# Mutating a nanobody against ferrous ion uptake protein A

The target is ferrous ion uptake protein A from the Terrabacteria group: MTLDQTKPGQTFLIRSIDDPAARLAAIRFGIAEGSRASCQTVLPGGPVVVRKGKQEMALGRSLAHRITVELVEG

The starting binder is a nanobody (VHH): QVQLQESGGGLVQPGGSLRLSCAASGFTSDDVLESWVRQAPGEGREWVSSIRVSDGTKYYADSVKGRFTIARDNVKNTLYLLMDSLKSDDTAVYYCARYDFKTQRLSWGQGTQVTVSS

Predicted complex (target, then binder):
């Protein structure tokens, strides 16, 4: 599934970011393959708000759609 | 940077109405998404409503459709949430948020408490 399909409260692992431009953009947020994060809030028409550790970040839908994730723990 | 300040919260009875305001100050942009998000005690943040300022497109959560109206005063740079037919389930701290599509920055206000109790 892609990161833009996650729902608030879900925790996930970043499995792949195949597009080079998306991978570069994700690095600026501290997100790479193997990173663990959670969805905090989805703003329809806008970003997915993601938490990694104590850091909260807003990922645009275009970027989020190009990031493959795997849901972990329920 | 943009500073957001919410106001208009308070205590109301079920079926009552409130208008929340969020004044934005600082650097402005015309390609932003402005949102209301609420958080009840012990719960995660729940998105309520958004407006895309550039074209006026409005979005509502199913739980508030028909009861809440999002609006904006472009002259005052102020976001509103008009809440009607309030229920106890609407009790929460209401935050405004502003996402700038150019800078990809999200800003949050401090929140205003809305309490609906019988």
């Amino acid at each position: 599934m892609t990161l833009d399909q996650t729902k608030p409260g879900q925790t996930f692992l970043i499995r792949s970011i195949d597009d080079p431009a998306a991978r570069l953009a994700a690095i600026r947020f501290g997100i790479a393959e193997g990173s663990r994060a959670s969805c905090q809030t989805v703003l329809p028409g806008g970003p997915v708000v993601v938490r990694k550790g104590k850091q909260e970040m807003a990922l645009g839908r275009s970027l989020a759609h190009r990031i493959t994730v795997e849901l972990v723990e329920g | 940077q943009v500073q957001l300040q919410e106001s208009g919260g308070g205590l109301v009875q079920p079926g009552g109405s409130l208008r929340l305001s969020c004044a934005a100050s600082g650097f402005t942009s015309d390609d932003v998404l402005e949102s209301w998000v609420r958080q009840a005690p012990g719960e995660g943040r729940e998105w309520v409503s958004s407006i895309r300022v550039s074209d006026g497109t409005k979005y509502y959560a199913d739980s508030v459709k028909g009861r809440f109206t999002i609006a904006r005063d472009n002259v005052k740079n102020t976001l509103y949430l008009l809440m009607d037919s309030l229920k106890s389930d609407d009790t929460a701290v209401y935050y405004c948020a502003r996402y700038d599509f150019k800078t990809q920055r999200l800003s949050w206000g401090q929140g205003t408490q809305v309490t609906v109790s019988s």

The target site comprises strand residues Thr41, Val42, Leu43, Gly46, Pro47, Val49, Glu56, Ala58 and Leu59, with loop residues Pro44, Gly45 and Gly60. It is largely nonpolar, and its glycines leave backbone accessible. The nanobody meets it with all three CDR loops, while framework Trp47 rests on target Leu43 and Pro44 and framework Arg45 forms a salt bridge with target Glu56.

Numbering is sequential along each chain, not by an antibody scheme, and residues are the binder's unless marked as the target's. All structures and binding outcomes here are computed predictions, not measurements.

## Trial 1: p.Ser35Ala/p.Tyr59Phe/p.Tyr99Val

Ser35 in CDR1 grazes target Leu43, Tyr59 in CDR2 lies against target Gly45, and Tyr99 in CDR3 covers target Pro47 and Ala58. Does this variant hold the target more tightly than the starting design?

Seemingly not; its predicted grip loosens greatly, and no reliable binding position emerges. Valine may be too short to replace the ring at 99, though two other hydroxyls also disappear.

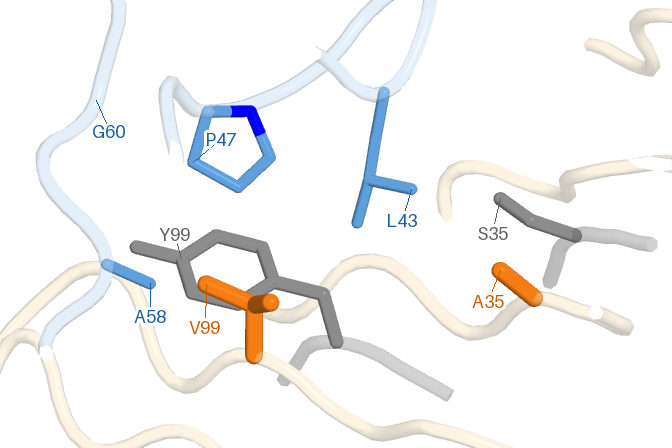
The mutations p.Tyr99Val/p.Ser35Ala, with old side chains gray, new ones orange, and target Leu43, Pro47 and Ala58 blue. Only one of the repeated predictions is pictured each time, with dashes for its possible hydrogen bonds; the discussion ignores those that don't recur across predictions.

## Trial 2: p.Tyr59Leu/p.Tyr99Ile

Branched aliphatic side chains replace Tyr59, on target Gly45, and Tyr99, on target Pro47 and Ala58. Is this a stronger binder than the starting design?

No, it is predicted to be much weaker, and its placement is uncertain. Flat rings suit glycine and proline surfaces, so hydrophobicity alone may not suffice.

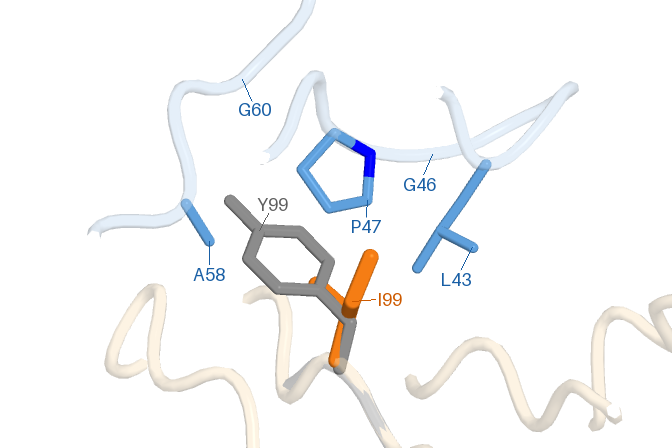
The mutation p.Tyr99Ile overlaid on the earlier pose, near target Pro47 and Ala58.

## Trial 3: p.Tyr99Lys/p.Phe101Tyr

In CDR3, Tyr99 meets target Pro47 and Ala58, and Phe101 meets target Gly46. Would you expect lysine and tyrosine here to help engagement?

No, they are expected to hinder it severely, leaving no dependable pose. Putting a charge on a nonpolar patch seems the likelier cost, but neither mutation is tested alone.

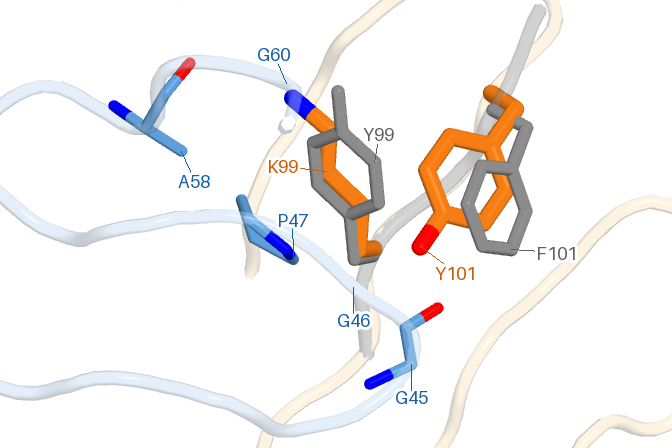
The mutations p.Phe101Tyr/p.Tyr99Lys overlaid on the earlier pose, near target Gly46, Pro47 and Ala58.

## Trial 4: p.Ser50Arg/p.Tyr99Ser

Ser50 in CDR2, which brushes target Pro44, grows long and charged, while Tyr99 loses its ring over target Pro47 and Ala58. What happens to binding?

Predicted binding falls sharply, with no clear docking position. Arginine may crowd the target loop, and serine may leave the nonpolar patch uncovered.

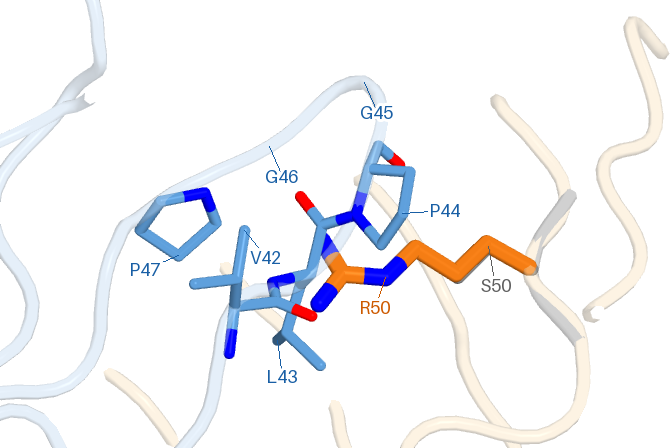
The mutation p.Ser50Arg overlaid on the earlier pose, near target Leu43, Pro44 and Gly45.

## Trial 5: p.Leu33Thr/p.Ser50Met

Leu33 in CDR1 leans on target Gly45, and Ser50 just reaches target Pro44. Does this variant hold on more tightly?

Seemingly not; its modelled grip is far looser and its pose unresolved. Keeping Tyr99 is evidently not enough. Methionine may be too bulky at 50, although threonine could also contribute.

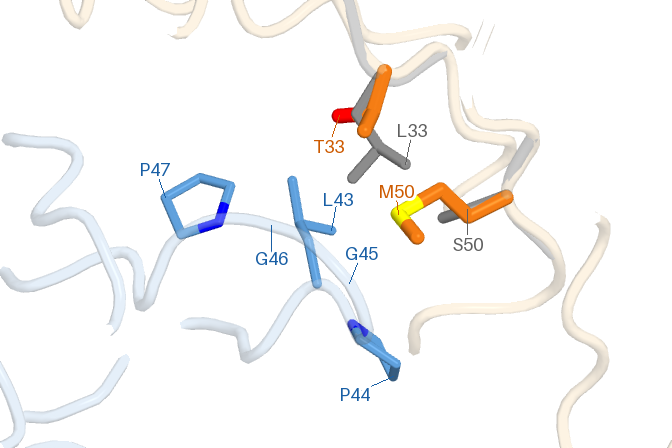
The mutations p.Leu33Thr/p.Ser50Met overlaid on the earlier pose, near target Pro44 and Gly45.

## Trial 6: p.Leu33Glu/p.Phe101Gln/p.Gln104Tyr

Leu33 contacts target Gly45, Phe101 contacts target Gly46, and Gln104 in CDR3 skims target Phe29 and Ala58. Is this variant stronger than the best design so far, still the starting one?

No, it is computed to be far weaker, without a trustworthy pose. Two nonpolar contacts become polar, which might make shedding water costly, but the three effects cannot be separated.

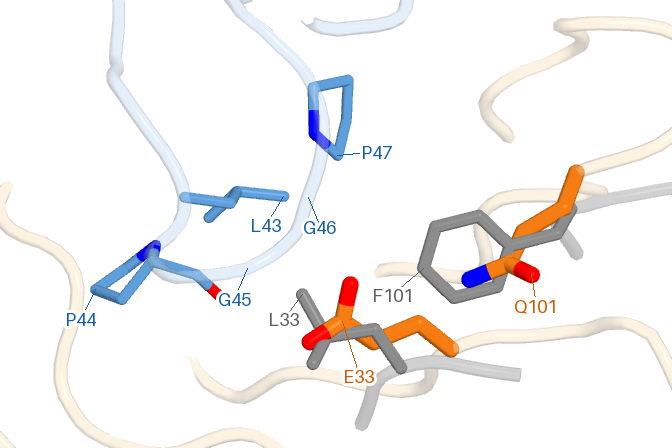
The mutations p.Leu33Glu/p.Phe101Gln near target Gly45 and Gly46.

## Trial 7: p.Tyr99Trp/p.Phe101Glu

Tyr99, over target Pro47 and Ala58, becomes a larger aromatic, and Phe101, on target Gly46, becomes acidic. Would you expect this to help engagement?

Yes, it is predicted to help, and both mutations are carried forward. Trp99 keeps the old contacts and adds target Gly60, while Glu101 has no lasting contact. Ser35 now settles against target Leu43, and Arg52 in CDR2 hydrogen-bonds to the backbone of target Gly45. The broader indole plausibly covers the patch better, though the gain belongs to the pair.

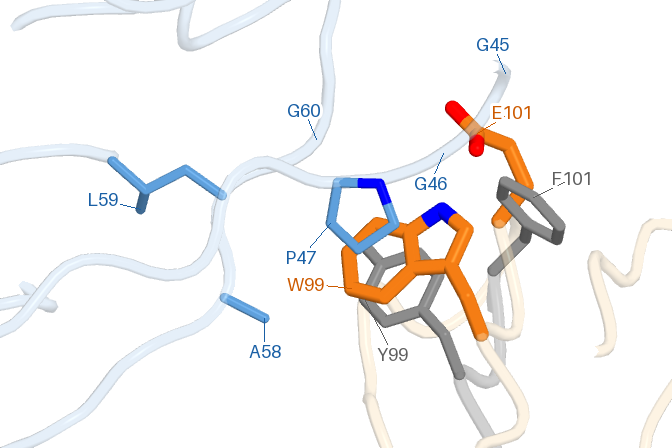
The mutations p.Tyr99Trp/p.Phe101Glu near target Gly46, Pro47, Ala58 and Gly60.

## Trial 8: p.Trp99Phe/p.Gln104Thr

Trp99 spans target Pro47, Ala58 and Gly60, and Gln104 lightly touches that same glycine. What happens to binding when both shrink?

It drops steeply in the prediction, and no reliable pose remains. Phenylalanine is smaller than tryptophan or tyrosine and lacks their polar groups, which may matter, as may the change at 104.

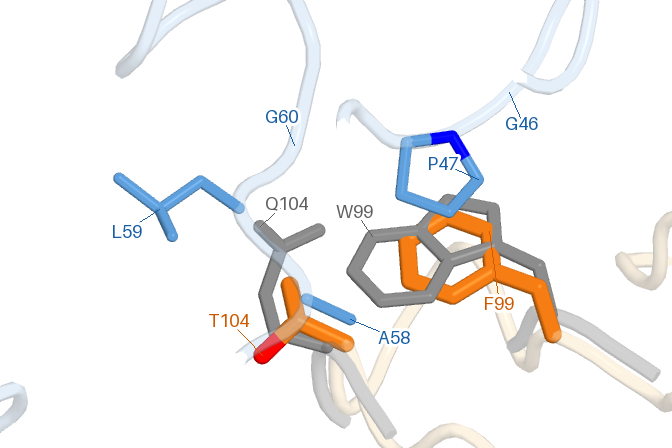
The mutations p.Trp99Phe/p.Gln104Thr near target Pro47, Ala58 and Gly60.

## Trial 9: p.Val32Ala/p.Ser54Asp/p.Lys102Arg

Val32 in CDR1, Ser54 in CDR2 and Lys102 in CDR3 have no persistent target contacts. Does this variant hold on more tightly?

Seemingly not; its predicted grip stays similar, and it is not kept. The new residues also stay off the target, which may explain the tolerance, although Arg52 loses its hydrogen bond to target Gly45.

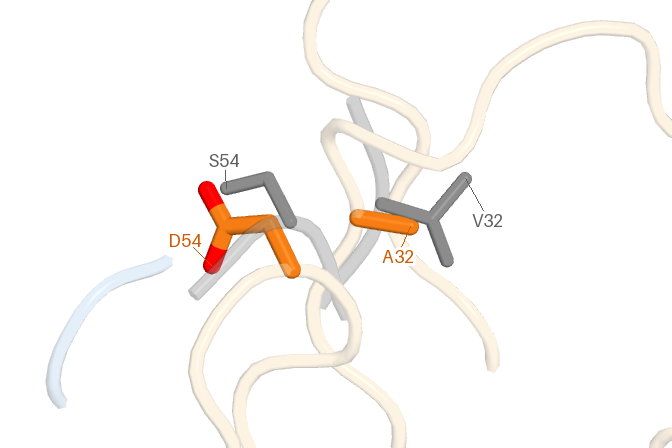
The mutations p.Val32Ala/p.Ser54Asp, with no target residue close enough to draw.

## Trial 10: p.Asp30Asn/p.Asp55Thr/p.Lys102Arg

Asp30 in CDR1 and Asp55 in CDR2, like Lys102, make no regular contact with the target. Is this variant stronger than the best design so far?

Yes, it is predicted to be stronger, and all three mutations are kept. None gains a stable contact, so contacts do not explain the result. Removing two negative charges might alter longer-range electrostatics or loop shape.

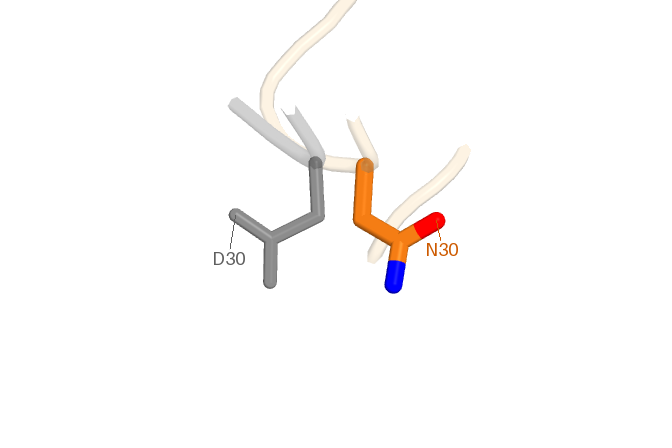
The mutation p.Asp30Asn, with no target residue close enough to draw.

## Trial 11: p.Ser35Gly/p.Leu106Phe

Ser35 sits against target Leu43, and Leu106 in CDR3 against target Pro47 and Ala58. Would you expect trimming one and enlarging the other to help?

No, engagement is expected to suffer badly. Yet Phe106 adds target Leu43 and Val49, the Arg45 backbone hydrogen-bonds to target Thr41, and Trp108 touches that threonine and hydrogen-bonds to target Glu56. Gly35 loses its contact. More contacts need not mean a better fit: glycine may loosen the binder, or the ring may alter its seating.

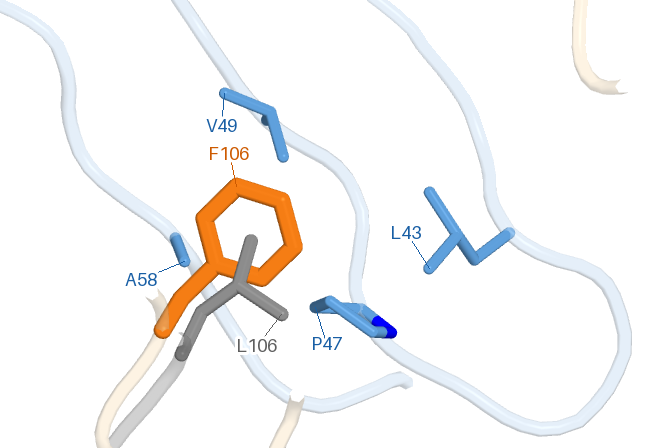
The mutation p.Leu106Phe near target Leu43, Pro47, Val49 and Ala58.

## Trial 12: p.Arg52Asn/p.Trp99Leu/p.Leu106Phe

Arg52 bonds to the backbone of target Gly45. Trp99 and Leu106 share target Pro47 and Ala58, with Trp99 also reaching target Gly60. What happens to binding when all three change?

Computed binding goes far down, with no convincing pose. Asparagine may be too short for the hydrogen bond, and a ring at 106 apparently cannot replace one at 99.

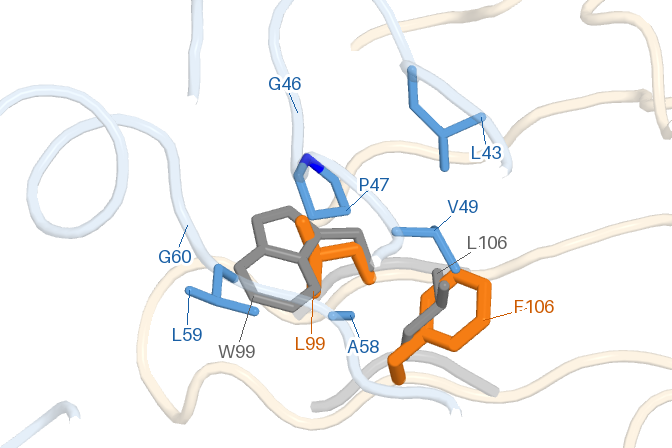
The mutations p.Trp99Leu/p.Leu106Phe overlaid on the earlier pose, near target Pro47, Val49 and Ala58.

## Trial 13: p.Arg52Thr/p.Trp99Thr/p.Leu106Trp

Threonines replace Arg52, bonded to target Gly45, and Trp99, on target Pro47, Ala58 and Gly60. Leu106, on the same proline and alanine, becomes tryptophan. Does this variant hold on more tightly?

Seemingly not; its predicted grip is much looser. The binder docks differently, with Trp106 on target Ala25, Arg28 and Phe29, Thr99 only grazing target Ala58, and Thr52 disengaged. Losing the original anchors may let the new indole settle on another patch.

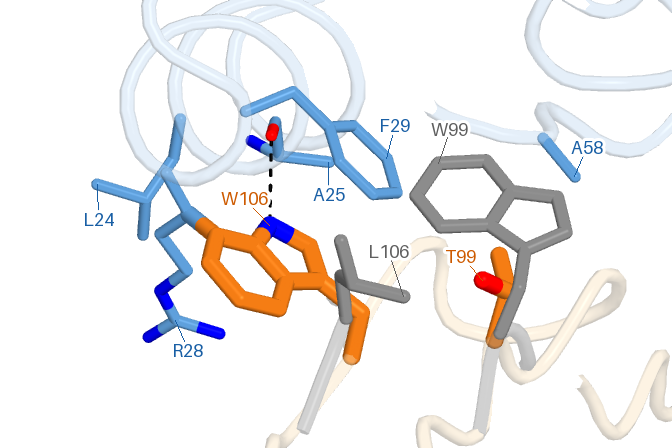
The mutations p.Leu106Trp/p.Trp99Thr, with the earlier binder overlaid on the variant's pose, near target Ala25, Arg28, Phe29 and Ala58.

## Trial 14: p.Ser50Met/p.Leu106Tyr

Ser50 brushes target Pro44, and Leu106 rests on target Pro47 and Ala58. Does enlarging both give a stronger binder?

No, the prediction is a far weaker one that cannot be placed reliably. Crowding is a reasonable inference, since every variant enlarging either position so far fares poorly.

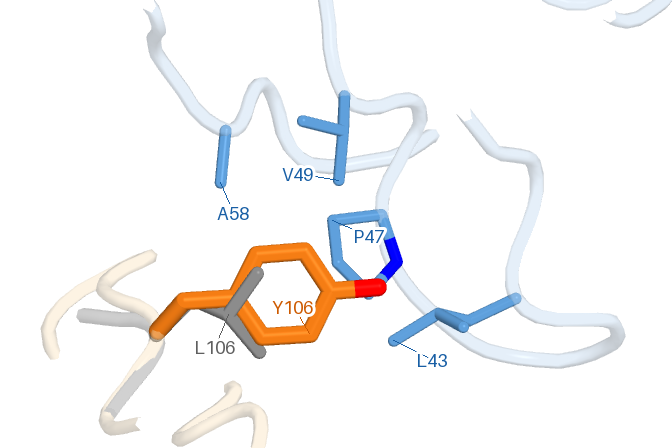
The mutation p.Leu106Tyr overlaid on the earlier pose, near target Leu43, Pro47, Val49 and Ala58.

## Trial 15: p.Ser35Asn/p.Ser50Arg/p.Glu101Thr

Ser35 contacts target Leu43, Ser50 skims target Pro44, and Glu101 has no regular target partner. Would you expect these mutations to help engagement?

No, they are predicted to hinder it greatly. Asn35 hydrogen-bonds to the backbone of target Pro44, Arg50 lies against that proline, and the Arg45 backbone bonds to target Thr41, while Thr101 stays free. However, Trp47 loses target Leu43, Arg52 its bond to target Gly45, and Trp99 target Ala58. The longer side chains seem to gain contacts by displacing more useful ones.

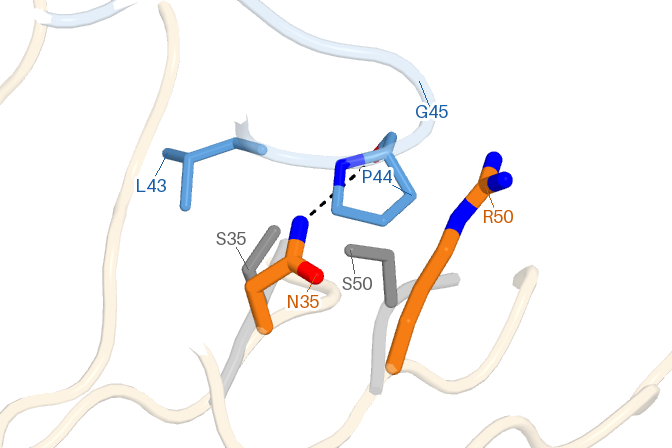
The mutations p.Ser35Asn/p.Ser50Arg near target Leu43, Pro44 and Gly45.

## Trial 16: p.Asp31Ser/p.Trp99Phe/p.Arg105Ala

Asp31 in CDR1 and Arg105 in CDR3 lack stable target contacts, whereas Trp99 covers target Pro47, Ala58 and Gly60. What happens to binding?

Modelled binding falls heavily, and the pose becomes uncertain. Phenylalanine at 99 now appears in two poor variants with different companions, which points to the lost indole without proving it responsible.

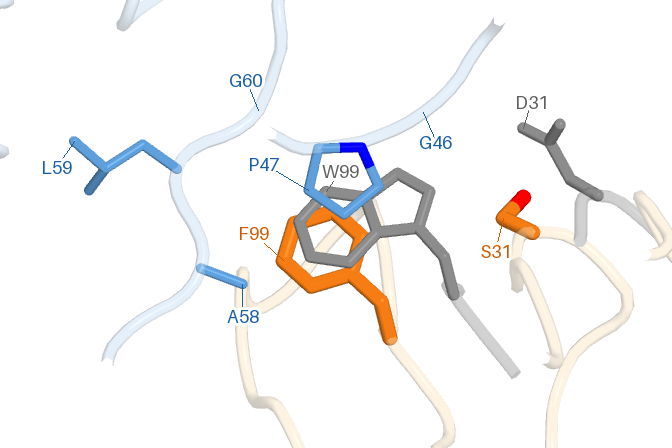
The mutations p.Trp99Phe/p.Asp31Ser, shown with target Pro47, Ala58 and Gly60.

## Trial 17: p.Trp99Met/p.Gln104Asn/p.Leu106Ile

Trp99 and Leu106 cover target Pro47 and Ala58, and Trp99 also meets target Gly60, which Gln104 grazes. Does this variant hold on more tightly?

Seemingly not; its computed grip weakens greatly, with no settled placement. Flexible methionine probably replaces a broad, rigid ring poorly, though the two subtler mutations may add to the loss.

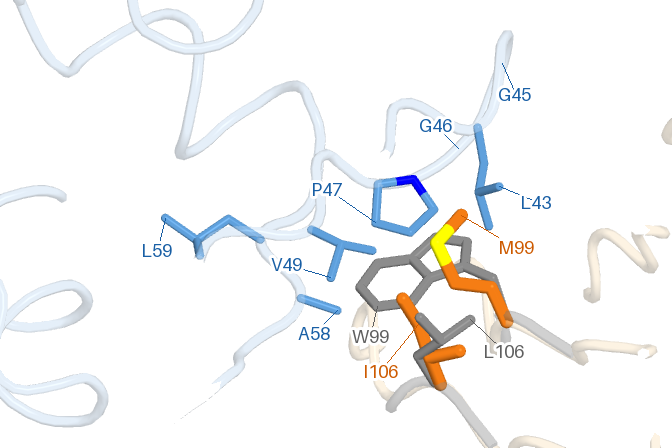
The mutations p.Trp99Met/p.Leu106Ile overlaid on the earlier pose, near target Pro47, Val49 and Ala58.

## Trial 18: p.Val32Ala/p.Leu33Gly/p.Ser54Asp

Leu33 by now only skims target Leu43 through Gly46, and Val32 and Ser54 have no lasting contacts. Is this variant stronger than the best design so far, from trial 10?

Yes, it is predicted to be stronger, and all three mutations are kept. Gly33 just touches target Gly45, while Ala32 and Asp54 remain free. Ser50 gains a hydrogen bond to the backbone of target Pro44, Tyr59 meets that proline, and Arg52 settles onto target Gly45, although Ser35 loses target Leu43.

Removing the leucine may let CDR2 approach the target loop. The other two mutations appear in the neutral variant of trial 9, which supports this reading, but the different background leaves Gly33's role unproven.

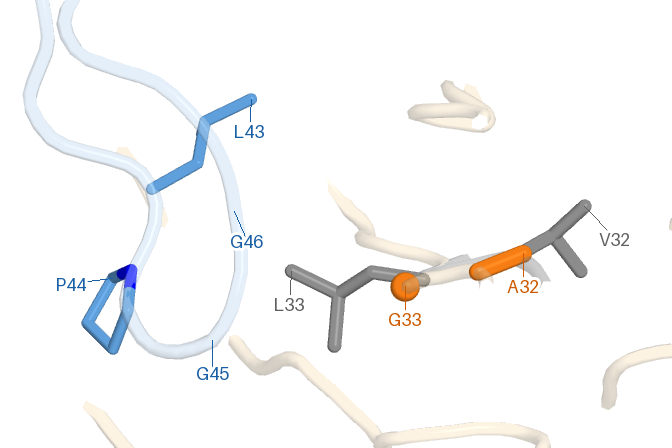
The mutations p.Leu33Gly/p.Val32Ala, shown with target Leu43, Pro44, Gly45 and Gly46.

## What this target wants from a binder

The best design overall combines the mutations of trials 7, 10 and 18 and is predicted to bind far better than the start, with a confidently modelled interface.

Its sequence is: QVQLQESGGGLVQPGGSLRLSCAASGFTSNDAGESWVRQAPGEGREWVSSIRVDTGTKYYADSVKGRFTIARDNVKNTLYLLMDSLKSDDTAVYYCARWDERTQRLSWGQGTQVTVSS

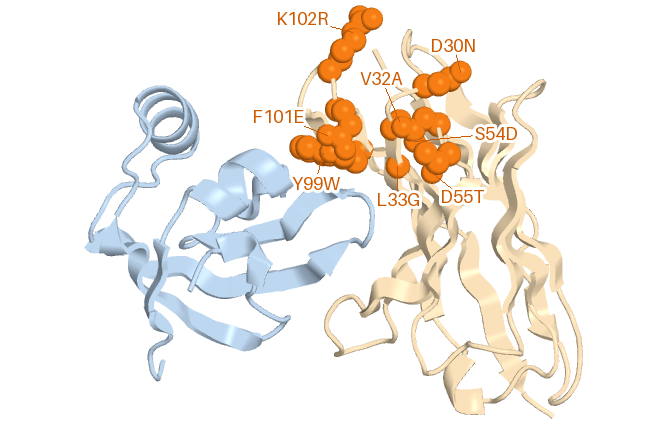
The final complex, with the target pale blue, the binder pale orange, and side chains that differ from the start as orange spheres.

The predictions favor a broad aromatic at 99, where tryptophan covers target Gly46, Pro47, Ala58, Leu59 and Gly60, beside a medium-sized Leu106 on target Leu43, Pro47 and Ala58. The rings of Trp47 and Tyr59 cover target Leu43 through Gly45. Small, polar Ser50 and long Arg52 hydrogen-bond to the backbone of target Pro44 and Gly45 respectively, and positive Arg45 pairs with target Glu56.

They also favor keeping serine at 35 and leaving room at 33, while 101 need not be aromatic. They disfavor smaller or nonaromatic residues at 99, bulk at 50 and rings at 106. Because every trial combines mutations, these preferences are inferred from patterns across the variants.